Client: My target is the ArnR1-like winged helix-turn-helix domain-containing protein from Aeropyrum. Its site is a greasy helical surface bordered by charged and polar groups, so a binder has to cover the hydrocarbon while accommodating neighbours that prefer water.

The target sequence: MEGLIYAVLKAIGENGVLTPGDAVRLVSAPRYRVLAAFQVLEELGLAETIYSRGSHKVFALTSLGRKVLLAVENGLTIRGLLEEGVERASPTLSEASSADQVISSGT

My starting minibinder, 69 residues long: QSFLFELAVLIVDIMNEFKEGKLSESEAKRELRRKVGELAKRYGLSEEEARKMIKIAIRLFEKFIENAQ

The two are predicted to dock like this:
């Protein structure tokens, strides 16, 4: 399961800009935890407020925040590729019915 | 993998434990110093860099207490 910080970083990055209220709806976590995540990300310089009016703040990732998100995602992608490679590397001399199973999974 | 990502996770976790009443203010600051110091060592930061990161984490926590939001 992805951590709260990753989920918030990714939500801001994918949407370009995001409010904490939008993030609460996108991320399955209590509101107070999402708000704390935004505070920490802003104070560490990973996200910044680009618009503020009353209680409405809109955040975007900083260049540093984008670099951090990319680094985390690159680690996740490498793990996924390694897992796929292990499964592919073990073909067996099985009957033609294995190939038919792939077809029946349905595209 | 990213020091800054793991640092953010550590700080948020401790902030939430404090807000939930599981840690006092002094206990939370002690845990921040310990865990940030251990993280810095794992990433090969110098002692000076580690002290700077700990100060940043403590300042972040103090601002969190002040804002209450």
């Amino acid at each position: 399961m992805e951590g709260l910080i990753y989920a918030v970083l990714k939500a801001i990055g994918e949407n370009g800009v995001l409010t904490p209220g939008d993030a609460v709806r996108l991320v399955s976590a209590p509101r107070y935890r999402v708000l704390a995540a935004f505070q920490v990300l802003e104070e560490l310089g990973l996200a910044e407020t680009i618009y503020s009016r009353g209680s409405h703040k809109v955040f975007a990732l900083t260049s540093l925040g984008r670099k951090v998100l990319l680094a985390v995602e690159n680690g996740l992608t490498i793990r996924g590729l390694l897992e796929e490679g292990v499964e592919r590397a073990s073909p067996t001399l099985s009957e033609a019915s294995s190939a038919d199973q792939v077809i029946s999974s349905g595209t | 993998q990213s020091f800054l990502f793991e640092l953010a996770v550590l700080i948020v976790d401790i902030m939430n434990e404090f807000k939930e009443g599981k840690l006092s203010e002094s206990e939370a600051k002690r845990e921040l110093r310990r865990k940030v110091g251990e993280l810095a060592k794992r990433y090969g930061l110098s002692e000076e860099e580690a002290r700077k990161m700990i100060k940043i984490a403590i300042r972040l926590f103090e601002k969190f207490i002040e804002n209450a939001q």

Consultant: The binder's first helix lays hydrophobic side chains over target Ile5, Val40, Leu44 and Val68, and its third helix meets target Gln39, Glu43 and Leu44. Every structure here is a computed model, and every binding outcome is a prediction rather than a measurement.

Client: Is E20M+F64M something I'd regret ordering?

Consultant: Probably; predicted binding gets far worse. In the starting design, binder Glu20 hydrogen-bonds to target Tyr32 and forms a salt bridge with Arg33, while binder Phe64 rests against target Gln39. Methionine cannot replace that charge pair, but the variant has no reliable pose and neither mutation can be blamed alone. The start remains the working design.

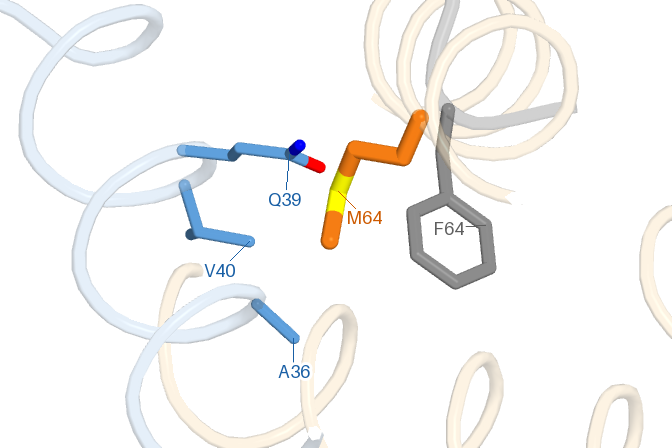
F64M overlaid on the earlier pose near target Ala36, Gln39 and Val40, with the old side chain gray, the new one orange and target residues blue. Throughout, dashed lines are the polar contacts of just the one model drawn; the discussion ignores those that don't recur across predictions.

Client: Does Q1D weaken binding?

Consultant: Yes, it is predicted to, so Gln1 stays. Binder Gln1 lies against target Gly75, whereas aspartate only grazes target Lys67, Val68 and Ala71. A short, charged side chain may suit this mostly nonpolar patch poorly.

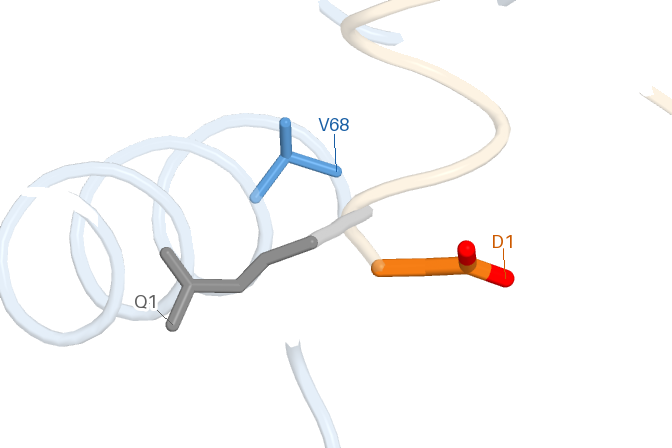
Q1D beside target Val68.

Client: What's the effect of K19F+F64K on binding?

Consultant: Negative, and strongly so in the prediction. The variant replaces binder Lys19, which leans on target Tyr32, and puts a charge where the binder's Phe64 ring meets target Gln39. No trustworthy complex emerges to show which matters more, and both are dropped.

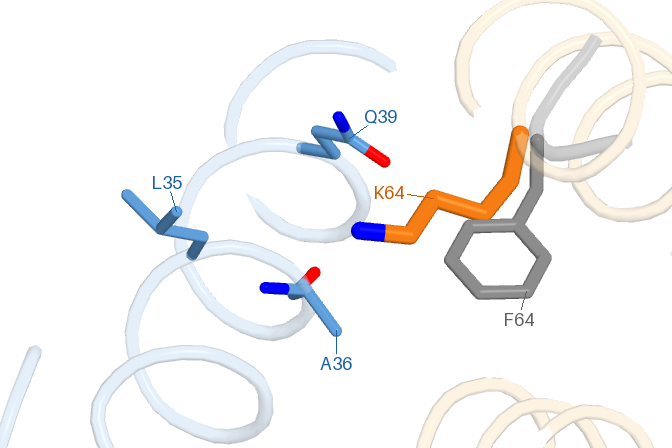
F64K overlaid on the earlier pose near target Leu35, Ala36 and Gln39.

Client: True or false: compared with the working design, Q1W+L60Y changes binding very little.

Consultant: False; predicted binding deteriorates sharply. Binder Leu60 sits against target Glu43 and Leu44, where tyrosine may be too bulky. However, tryptophan also replaces the terminal glutamine that touches target Gly75, and without a dependable pose the cause stays open.

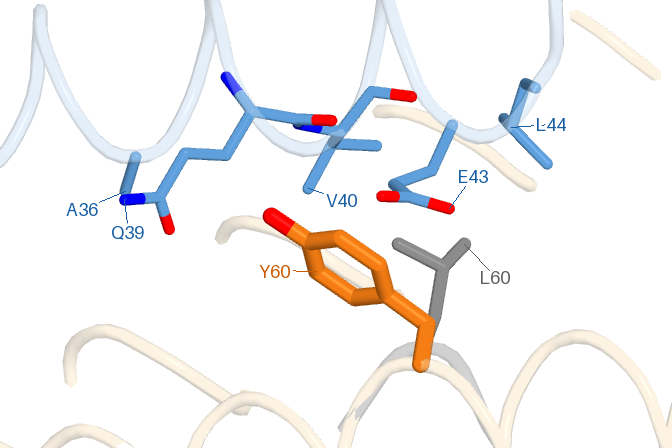
L60Y overlaid on the earlier pose near target Val40, Glu43 and Leu44.

Client: Briefly: A8W+Q69Y and binding?

Consultant: The pair is predicted to impair it severely, leaving no convincing placement. Binder Ala8 fits against target Ile5, while binder Gln69, at the tail, has no lasting contact. I suspect there is no room for tryptophan in place of that methyl group, though the pair doesn't isolate it.

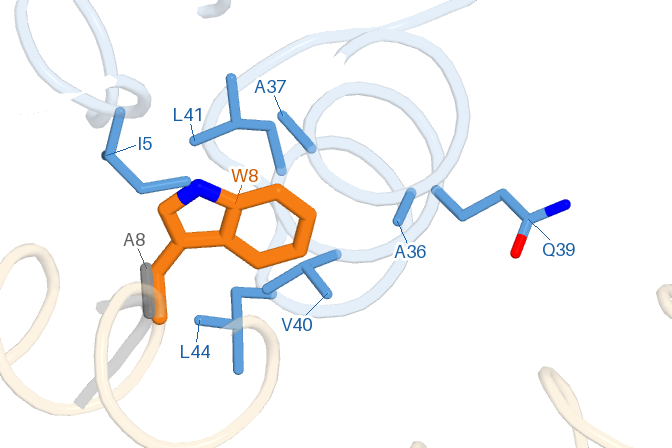
A8W overlaid on the earlier pose near target Ile5, Val40 and Leu44.

Client: Rate E20N as positive, negative, or null for affinity.

Consultant: Null, most likely, going by the model, so the working design keeps Glu20. Asparagine loses the salt bridge to target Arg33 and only brushes Tyr32, but binder Asn16 picks up a hydrogen bond to that tyrosine, which may compensate. Binder Leu4 also gains target Leu46, and binder Leu60 trades target Leu44 for Gln39.

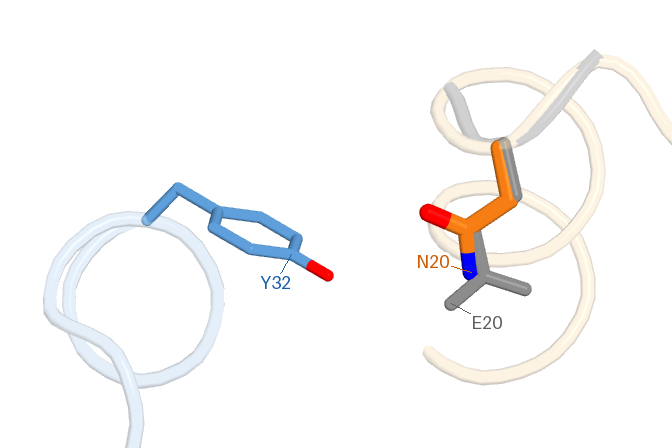
E20N beside target Tyr32.

Client: Would I regret ordering E20F?

Consultant: Probably; computed binding gets worse. The new ring lies against target Tyr32, but the hydrogen bond and salt bridge are gone, and this time no substitute bond appears. That suggests this edge values a polar partner over packing alone.

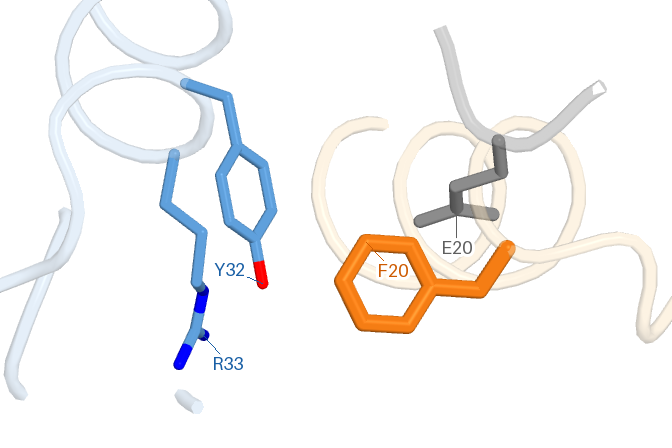
E20F beside target Tyr32 and Arg33.

Client: Does I56K weaken binding?

Consultant: No, it is predicted to strengthen it greatly, and it joins the working design. On the binder's third helix, Ile56 hardly reaches target Leu44, whereas lysine settles against it. Lysine's long hydrocarbon stem can cover a leucine while its charged tip stays in water. Nearby target Glu43 might welcome that charge, although no salt bridge between them appears.

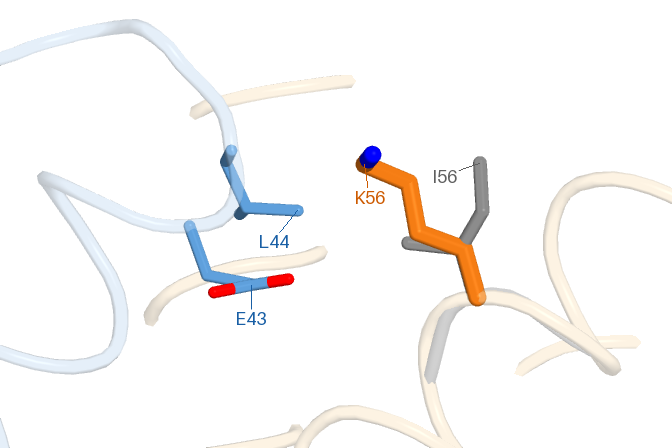
I56K beside target Glu43 and Leu44.

Client: What does Q1S+M15S do to binding?

Consultant: Negative, by a wide predicted margin. In the working design, binder Met15 covers target Ala36 and Val40, while binder Gln1 merely skims target Arg79. Neither serine holds a contact, the binder shifts, and its Leu60 leaves target Val40. Losing methionine's hydrophobic cover seems the likelier cause.

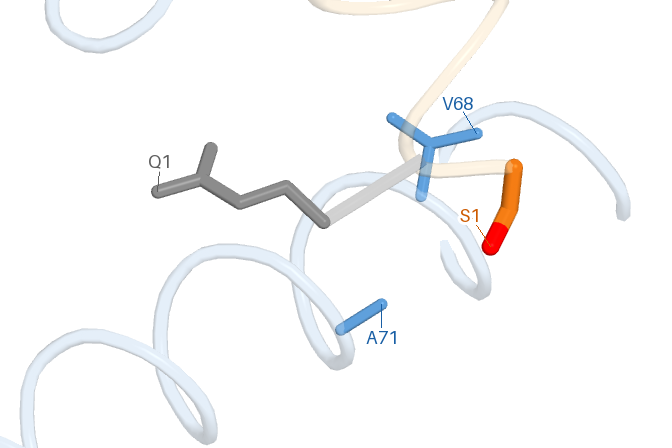
Q1S near target Val68 and Ala71.

Client: True or false: Q1V+I11W makes little difference to binding.

Consultant: False; modelled binding deteriorates badly. Binder Val1 finds target Val68, and Trp11 reaches target Ala36 as well as the Val40 that isoleucine already covers. But the pose moves: binder Ala8 and Phe64 gain target Val40 and Leu35 respectively, while binder Val12 and Met15 lose Val40 and binder Lys63 loses its salt bridge to target Glu43. The new contacts apparently come at the cost of a better overall fit.

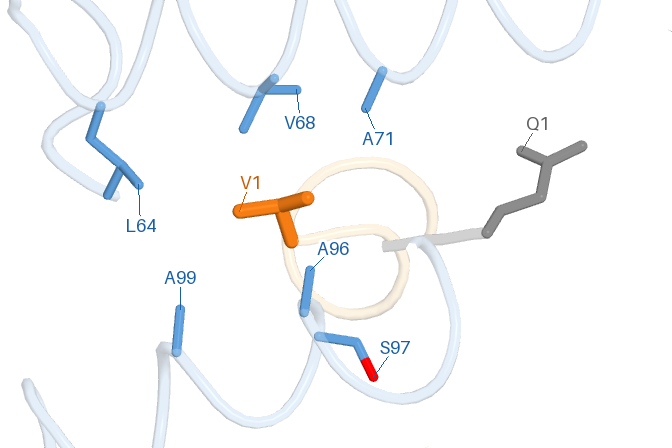
Q1V near target Leu64, Val68 and Ala71.

Client: Briefly: K56N and binding?

Consultant: It impairs it heavily in the prediction, so Lys56 stays. The variant has no reliable pose. Asparagine is short and polar, and presumably cannot cover target Leu44 as the lysine stem does.

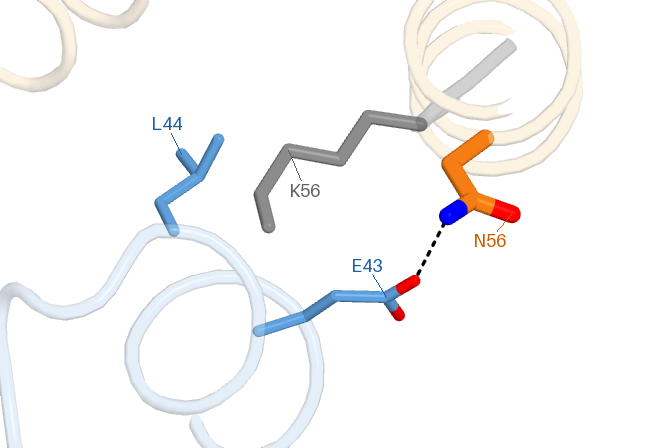
K56N beside target Glu43 and Leu44.

Client: How would you rate E20G for affinity: positive, negative, or null?

Consultant: Negative, most likely, with a large predicted loss and no settled pose. Glycine removes binder Glu20's packing and hydrogen bond with target Tyr32 and its salt bridge to Arg33. Since asparagine gives up that bridge harmlessly in the starting design, glycine's tendency to loosen helices may contribute too.

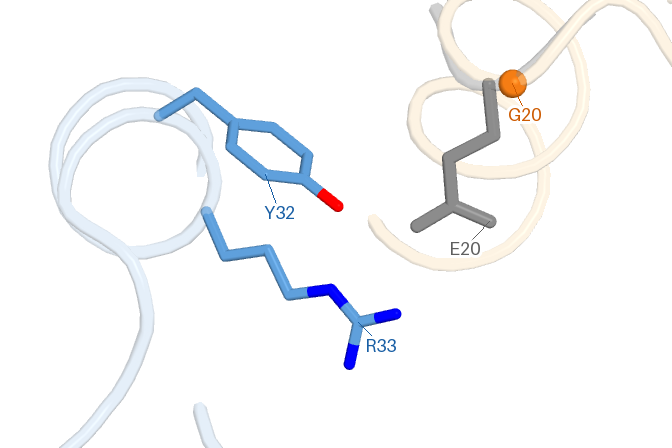
E20G overlaid on the earlier pose near target Tyr32 and Arg33.

Client: Is S2D+A8W an order I'd regret?

Consultant: Probably; binding is expected to be far worse, and the model cannot place the binder with confidence. Binder Ser2 only grazes target Val68, while Ala8 nestles against target Ile5. Both variants containing Trp8 fare badly, which supports crowding there, though each carries a second mutation.

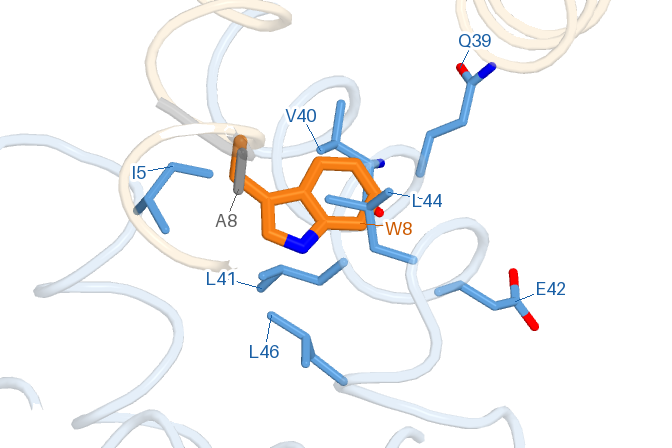
A8W overlaid on the earlier pose near target Ile5, Val40, Leu41 and Leu44.

Client: Does D13R+N16A weaken binding?

Consultant: No, it strengthens predicted binding, and both mutations enter the working design. Binder Asp13 has no steady partner, whereas arginine extends to target Met1. Binder Asn16 rests on target Arg33, while alanine only brushes that residue and Tyr32. Along the same helix, Val12 gains target Ala36 and Ala8 loses target Ile5. Arginine's reach or alanine's preference for helices could help, but their shares can't be separated.

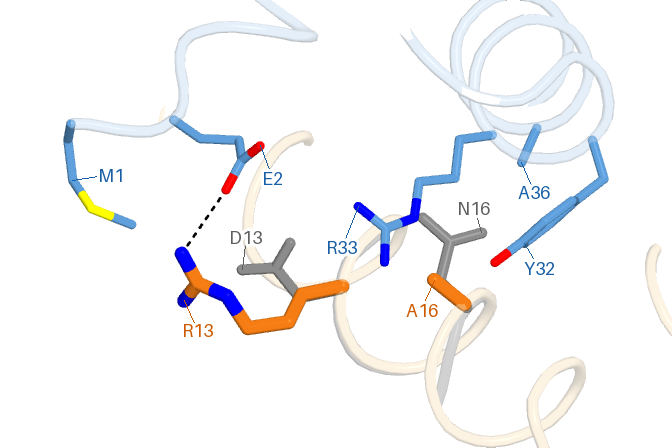
D13R and N16A near target Met1, Glu2, Tyr32, Arg33 and Ala36.

Client: What's the effect of L60R on binding?

Consultant: Negative; the predicted drop is large, so it is set aside. Binder Leu60 now touches target Val40 and Glu43. Arginine might look like a partner for that glutamate, yet no credible pose results. A long, charged side chain probably fits poorly so close to the valine.

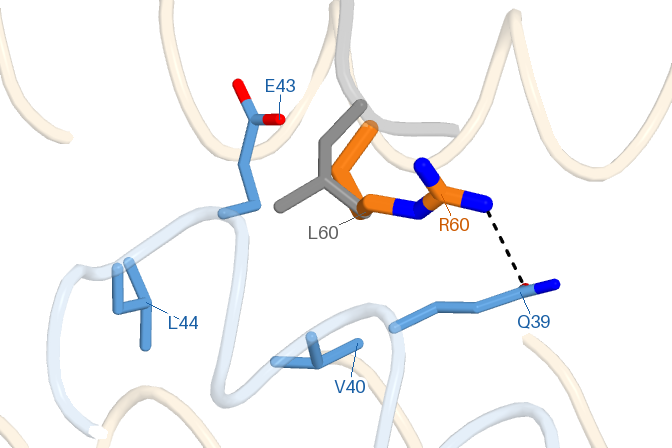
L60R near target Gln39, Val40, Glu43 and Leu44.

Client: True or false: V9A+L60A leaves the working design's binding much as it is.

Consultant: False; predicted binding improves, and both are kept. Binder Ala9 retains valine's contacts with target Met1 and Glu2 but gives up Ile5. Binder Ala60 retains target Glu43 but gives up Val40. Meanwhile, binder Ala8 regains target Ile5 and binder Ile11 gains target Leu44. Smaller side chains may let the helices seat better, though neither mutation earns the credit alone. The gain comes even as binder Phe5 loses target Leu9 and binder Glu6 approaches the like charge of target Glu2.

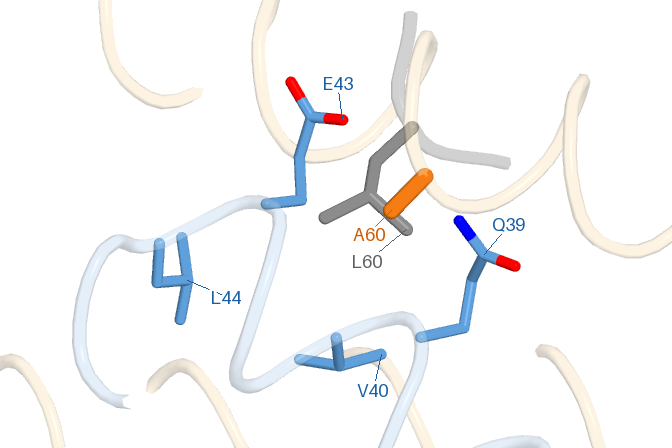
L60A near target Gln39, Val40, Glu43 and Leu44.

Client: Which design comes out best overall?

Consultant: The one carrying V9A+D13R+N16A+I56K+L60A. It is predicted to bind far better than the start, and its interface is modelled with confidence.

Its sequence: QSFLFELAALIVRIMAEFKEGKLSESEAKRELRRKVGELAKRYGLSEEEARKMIKKAIRAFEKFIENAQ

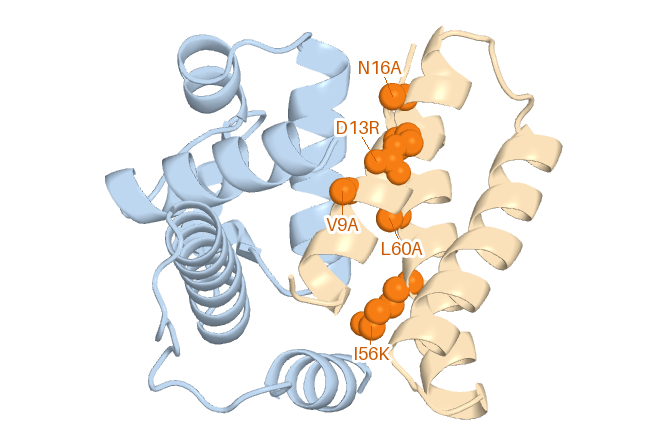
The whole final complex, with the target pale blue, the binder pale orange and side chains that differ from the start as orange spheres.

Client: So what does this target want from a binder?

Consultant: The predictions favor a continuous hydrophobic face on the binder's first helix. Its Leu4 covers target Leu46, Leu64 and Val68, and its Phe5 covers target Ile5, Tyr6 and Val72. Binder Leu7, Ile11, Val12 and Met15 together line the target helix bearing Ala36, Val40 and Leu44.

At the edges, they favor polar partners and long side chains. Binder Glu20 pairs with target Tyr32 and Arg33, although asparagine does about as well in a design that still has Asn16. Binder Arg59 and Lys63 form salt bridges with target Glu43, and binder Asn67 hydrogen-bonds to target Gln39. Binder Lys56, lying across target Leu44, is the one gain traced to a single mutation. Arg13 with Ala16, and Ala9 with Ala60, are favored as pairs in the binder.

The predictions argue against phenylalanine or glycine at binder position 20, asparagine at 56, arginine at 60 and aspartate at 1. Less directly, paired mutations warn against large rings at 8, 11 and 60, shortening Met15 and replacing Phe64. The favored pattern is small side chains where the helices come close, hydrophobic cover across the middle and charged tips at the rim.